An antibody Fv against a HicB-like antitoxin

Our starting design is an antibody Fv that sits across both the strands and the helices of its target, a HicB-like antitoxin domain-containing protein from the Patescibacteria group. Every complex here is a computer model, and every binding outcome is a prediction drawn from those models.

The target sequence, possibly one domain of the protein: MVKQLILTTKIWKEGRWFVAYSPEFEVASQGKTKEEAEKNLKIAINLFLETAKKKGTLLQILKESGFIKEKNDWLMPSIIIFPFEVKV

The starting design: VH: DVQLQQSGAELVRPGASVKLSCKASGYTFTSPKMHWVKQTPVHGLEWIGAINLDSGNSAYSQKFKGKATKTADKSSSTAYMELRSLTSEDSAVYYCTIYAVSYFGLGYWGQGTLVTVSS VL: DIVMTQSPKSMSMSVGERVTLSCKASENVLNIVSWYQQKPEQSPKLLIYGASNRATGVPDRFTGSGSATDFTLTLSSVQAEDLADYYCGQVLSYPRTFGAGTKLELK

Numbering runs sequentially along each chain. Binder residues are marked VH or VL, and unmarked residues belong to the target. The VH CDR3 lies on the strands, around W12, Y21 and A28, while VL L30 and VL L92 rest against helical A44 and L47. Between these patches, E26 is met by VH K33, VH H35 and VL R96. Each candidate is made from the baseline, the best design so far, and compared with it.

We begin with VH S102N and VL R96I together. The serine hydrogen-bonds to E14, and the arginine forms a salt bridge with E26. This candidate is a far poorer predicted binder, and the model cannot place it reliably. Leaving an acid beside a hydrocarbon side chain could be costly, but we cannot separate the two swaps.

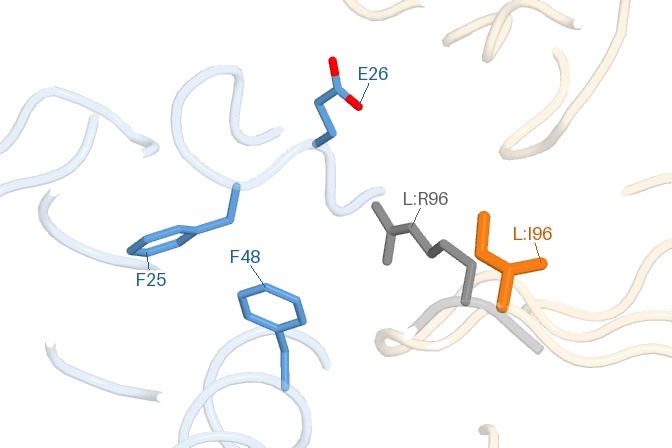
VL R96I near F25, E26 and F48, with the old side chain gray, the new one orange and target residues blue. In every panel, a dashed line is a polar contact in that particular model; some don't hold up in repeat predictions, and the text doesn't count them.

Next is VL Y94D, in CDR3, where the tyrosine leans on helical I61. The prediction hardly moves. The aspartate's backbone hydrogen-bonds to K55 and VL R96 reaches the backbone of F25, while VH K33 loses E64 and S65. The gains and losses may cancel.

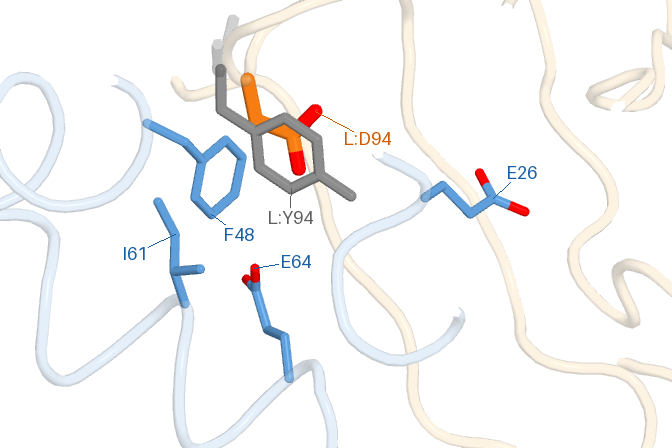
VL Y94D with target E26, F48, I61 and E64.

VL Y94T replaces the same ring on I61 with a small, neutral side chain. Predicted binding stays level. Again we see a backbone bond to K55, and again VH K33 lets go of E64 and S65. The tyrosine's packing appears replaceable.

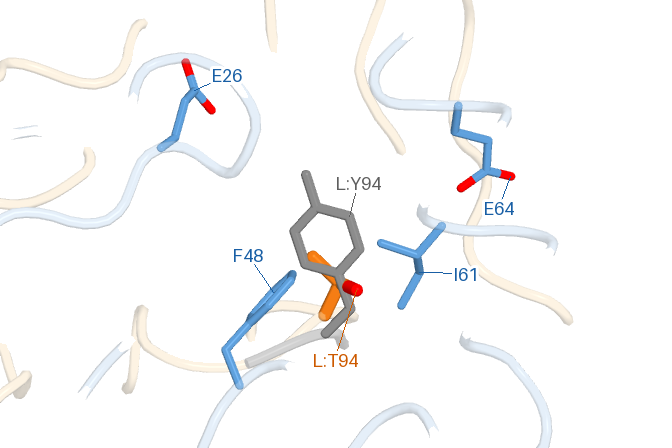
VL Y94T beside E26, F48, I61 and E64.

Now consider VH K33I, in CDR1. The lysine lies against E26, pairs with E64, and hydrogen-bonds to S65 and the backbone of E24. The candidate is predicted to bind worse, and no dependable pose emerges. Isoleucine offers neither charge nor a side-chain donor, which probably suits this acidic patch badly. We stay with the starting design.

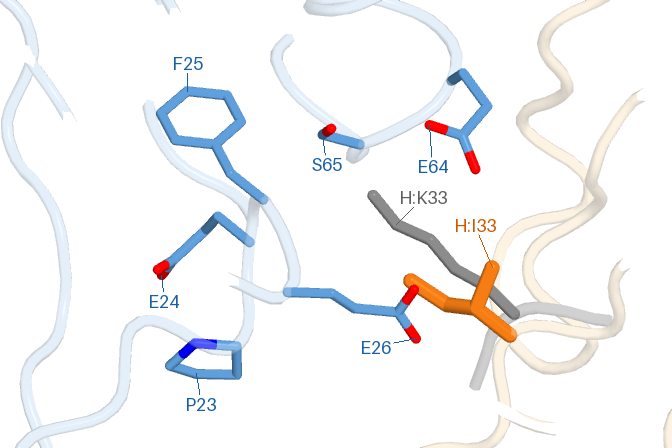
VH K33I laid onto the earlier design's pose, near E24, E26, E64 and S65.

VL N31S changes a CDR1 asparagine that has no lasting contact with the target. The candidate comes out about even. Serine makes no steady contact either. Elsewhere, polar links to Y21, E14 and E26 drop out, so these may not all be essential.

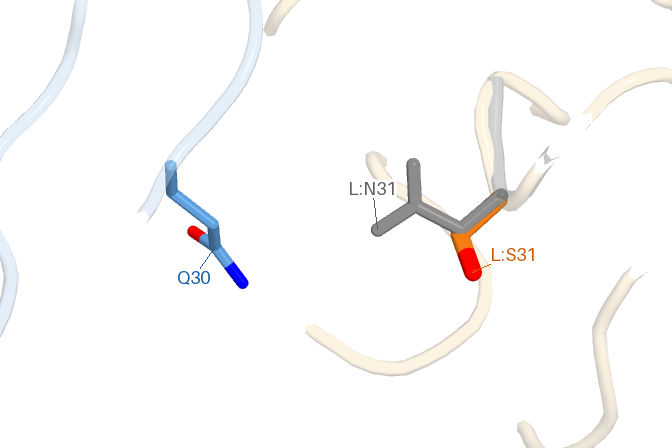
VL N31S with target Q30.

With VL Y94R we return to the tyrosine on I61. This candidate is a better predicted binder and becomes the baseline. The arginine packs against F48 and hydrogen-bonds to S65 and the backbone of E24, while its own backbone bonds to K55. VH K33 gives up E64, and VH S31 loses its bond to Y21. Aspartate and threonine also made the K55 bond, so the advantage probably lies in the long, positive side chain, which reaches both greasy and polar partners.

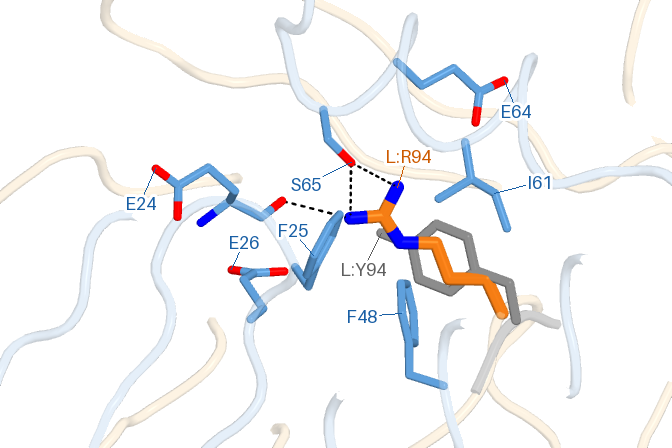
VL Y94R among E24, F48, I61, E64 and S65.

Now we combine VH F104Y with VL R94E. The phenylalanine covers V19, A28, S29 and Q30 on the strands, and the arginine has the contacts we just saw. The modelled interface deteriorates. Tyrosine keeps most of the packing and, along with VL N53, hydrogen-bonds to Q30. The glutamate loses the arginine's contacts and sits close to E64. Those losses and the repulsion are plausible causes, though neither swap is tested alone.

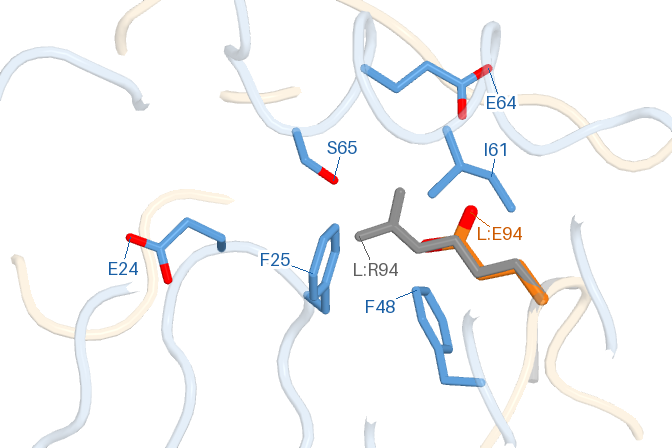
VL R94E near E24, F48, E64 and S65.

VH S58N comes paired with VH Y99N. The serine only grazes E64, whereas the tyrosine packs against Y21 and E26 and bonds to the backbone of A28. By the model, this candidate is much less likely to bind, and its placement is uncertain. I suspect the loss of the broad aromatic ring, but the pairing leaves that unproven.

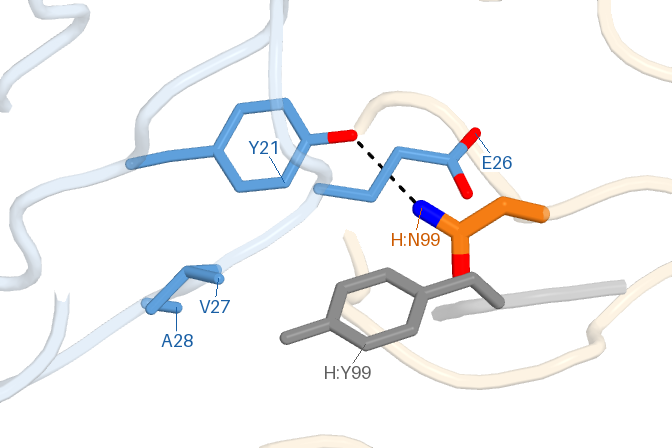
VH Y99N with Y21, E26, V27 and A28.

Take VL E27N with VL R94Y. The glutamate just brushes T51, and the arginine engages E24, F48, K55 and S65. The pair comes out far behind in the prediction. The asparagine finds no steady partner, and the tyrosine returns to I61. VH K33 and VH N57 recover contacts with E64 and K63, respectively. The drop fits our earlier preference for arginine, although VL E27N may contribute.

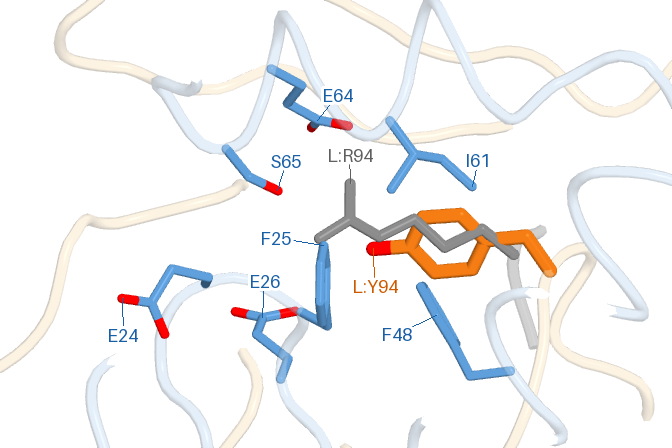
VL R94Y among E24, F48, I61, E64 and S65.

VL P95G alters a CDR3 proline that scarcely meets K55. Predicted binding is far worse, with no trustworthy pose. So slight a contact cannot explain this. Proline restricts the backbone and glycine frees it, so the loop may lose the shape that presents VL R94.

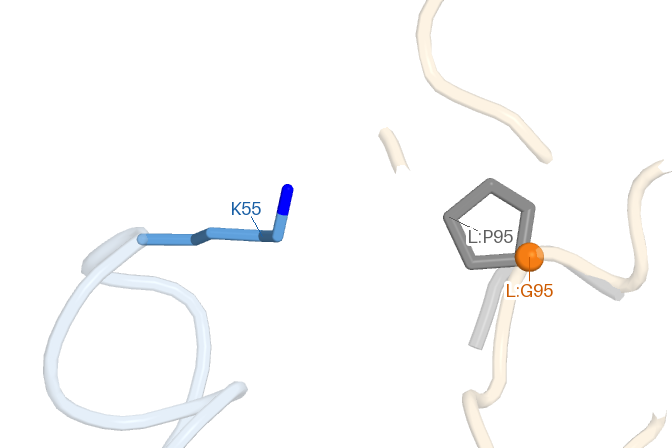
VL P95G beside target K55.

VH S102R replaces the serine that hydrogen-bonds to E14. The prediction is essentially unchanged, and we keep the serine. Arginine makes a salt bridge with E14, apparently trading one adequate polar contact for another.

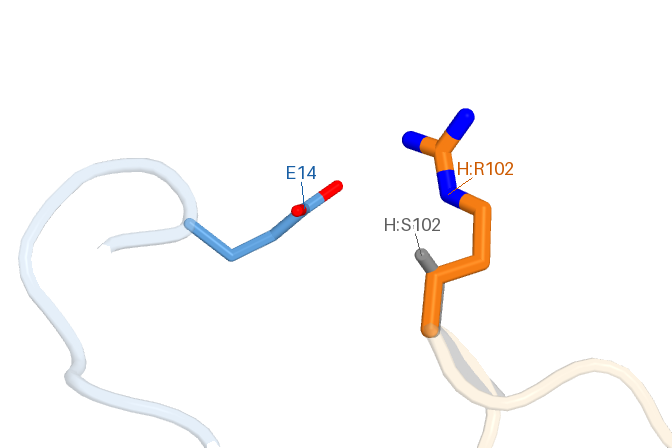
VH S102R with target E14.

One position earlier is VH V101P, where valine rests on the rings of W12 and Y21. The modelled interface improves, and this swap joins VL R94 in the baseline. Proline touches the same residues, so the contacts alone do not explain the gain. It may steady the loop while still offering a nonpolar face to the aromatics.

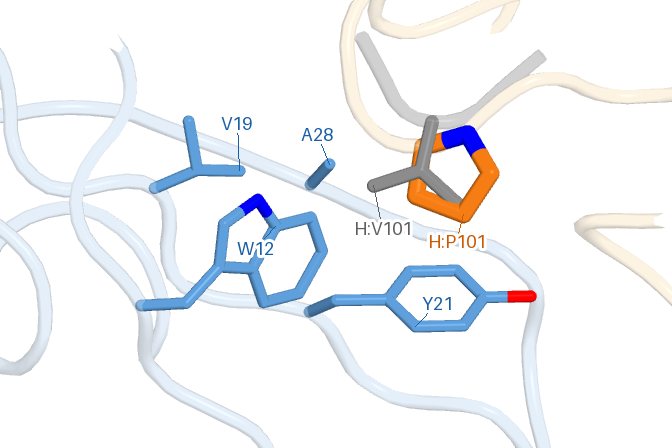
VH V101P near W12, V19, Y21 and A28.

Then come VH F104M and VL S93D. The phenylalanine spans V19 and A28 through Q30, while the serine lies at the fringe of F48 and T51. This candidate is predicted to bind better, and we carry both swaps forward. Methionine keeps A28 and Q30, and aspartate forms a salt bridge with K55. VH Y99 trades a bond to the E26 backbone for packing on A28, VH S102 settles against E14, and VL N53 bonds to Q30. The new charge pair is an attractive explanation, but neither swap can claim the credit alone.

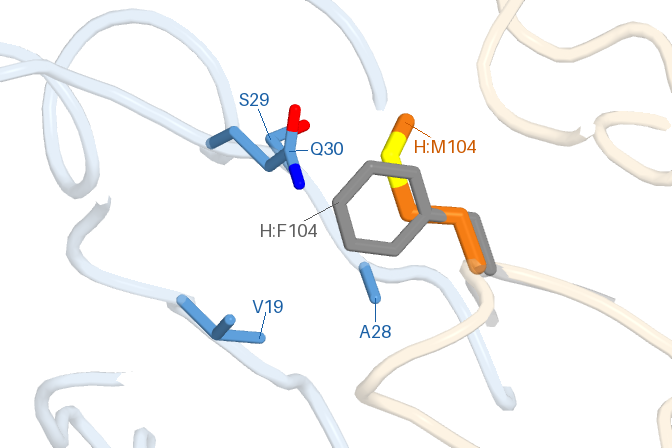
VH F104M with V19, A28, S29 and Q30.

VH N57L changes a CDR2 asparagine that now only skims K63 through G66. It makes no real difference to the prediction. Leucine stays just as peripheral, near E64 through G66, which probably leaves it little to contribute.

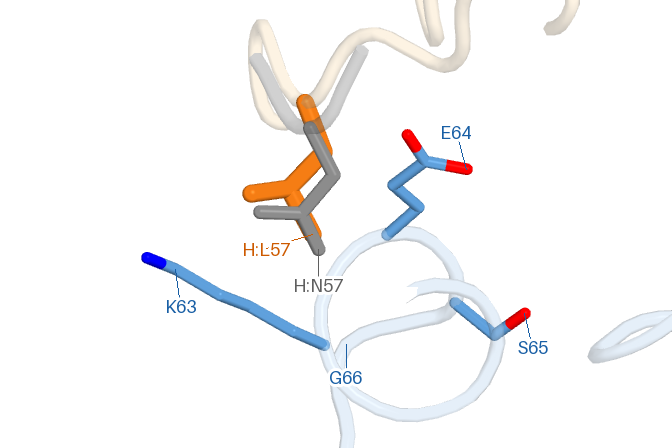
VH N57L alongside K63, E64, S65 and G66.

VH M104L swaps the methionine lying on A28 and Q30. The candidate is about as likely to bind, by the model, so methionine stays. Leucine adds packing on S29, while VL R94 loses a salt bridge it has by now formed with E64. Either aliphatic side chain seems to serve.

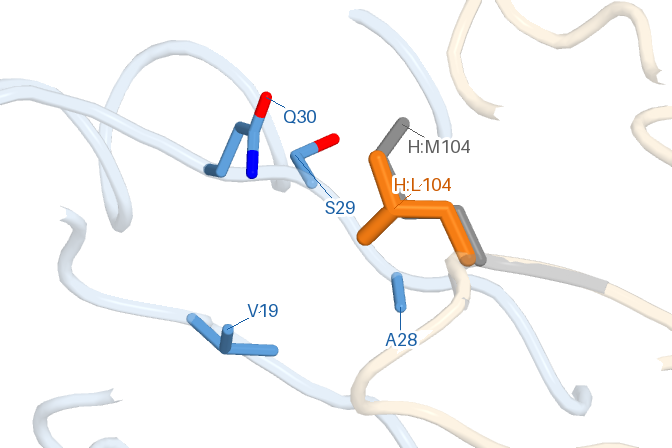
VH M104L with V19, A28, S29 and Q30.

VH S102P removes the serine that both touches and hydrogen-bonds to E14. The result is a poorer predicted binder. Proline packs on W12 and E14, VH M104 gains S29, and VL R96 pairs with E26, but the bond to E14 is gone. Serine and arginine can both donate to that acid and proline cannot, and consecutive prolines may also strain the loop.

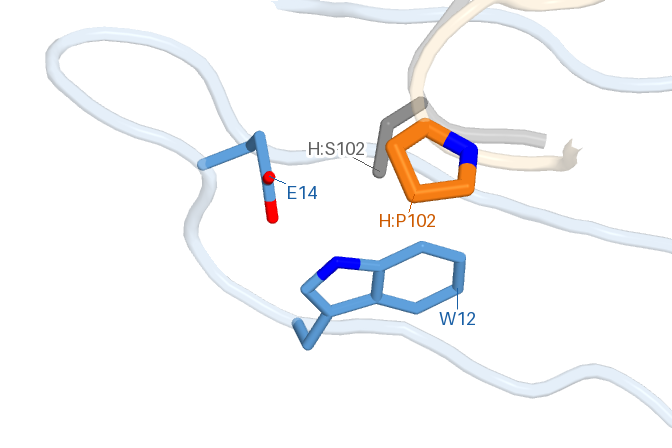
VH S102P beside W12 and E14.

The best design overall therefore carries VH V101P, VH F104M, VL S93D and VL Y94R. It is predicted to bind far better than the start, and the model is confident of its interface.

The final design: VH: DVQLQQSGAELVRPGASVKLSCKASGYTFTSPKMHWVKQTPVHGLEWIGAINLDSGNSAYSQKFKGKATKTADKSSSTAYMELRSLTSEDSAVYYCTIYAPSYMGLGYWGQGTLVTVSS VL: DIVMTQSPKSMSMSVGERVTLSCKASENVLNIVSWYQQKPEQSPKLLIYGASNRATGVPDRFTGSGSATDFTLTLSSVQAEDLADYYCGQVLDRPRTFGAGTKLELK

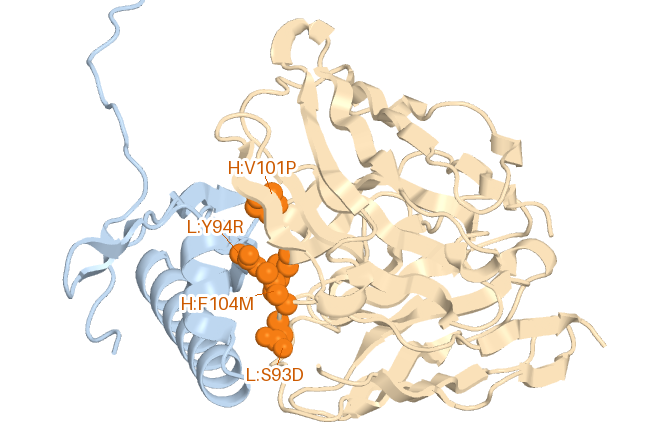
The whole final complex, target pale blue and binder pale orange, with side chains that differ from the start as orange spheres.

So what does this target want? On the strands, the predictions favor proline at VH 101 against W12 and Y21, a hydrogen-bond donor at VH 102 for E14, and methionine or leucine at VH 104 over A28 and Q30. In the acidic region around E24, E26 and E64, they favor lysine at VH 33 and arginine at VL 94, which also reaches F48 and S65. On the helical side, the leucines at VL 30 and VL 92 cover A44 and L47, and VL P95 probably holds the loop in shape.

Evidence from paired swaps is weaker, but it supports an acid at VL 93 facing K55, keeping VH Y99 and VL R96, and keeping glutamate out of VL 94. The predictions argue more directly against isoleucine at VH 33, glycine at VL 95 and proline at VH 102.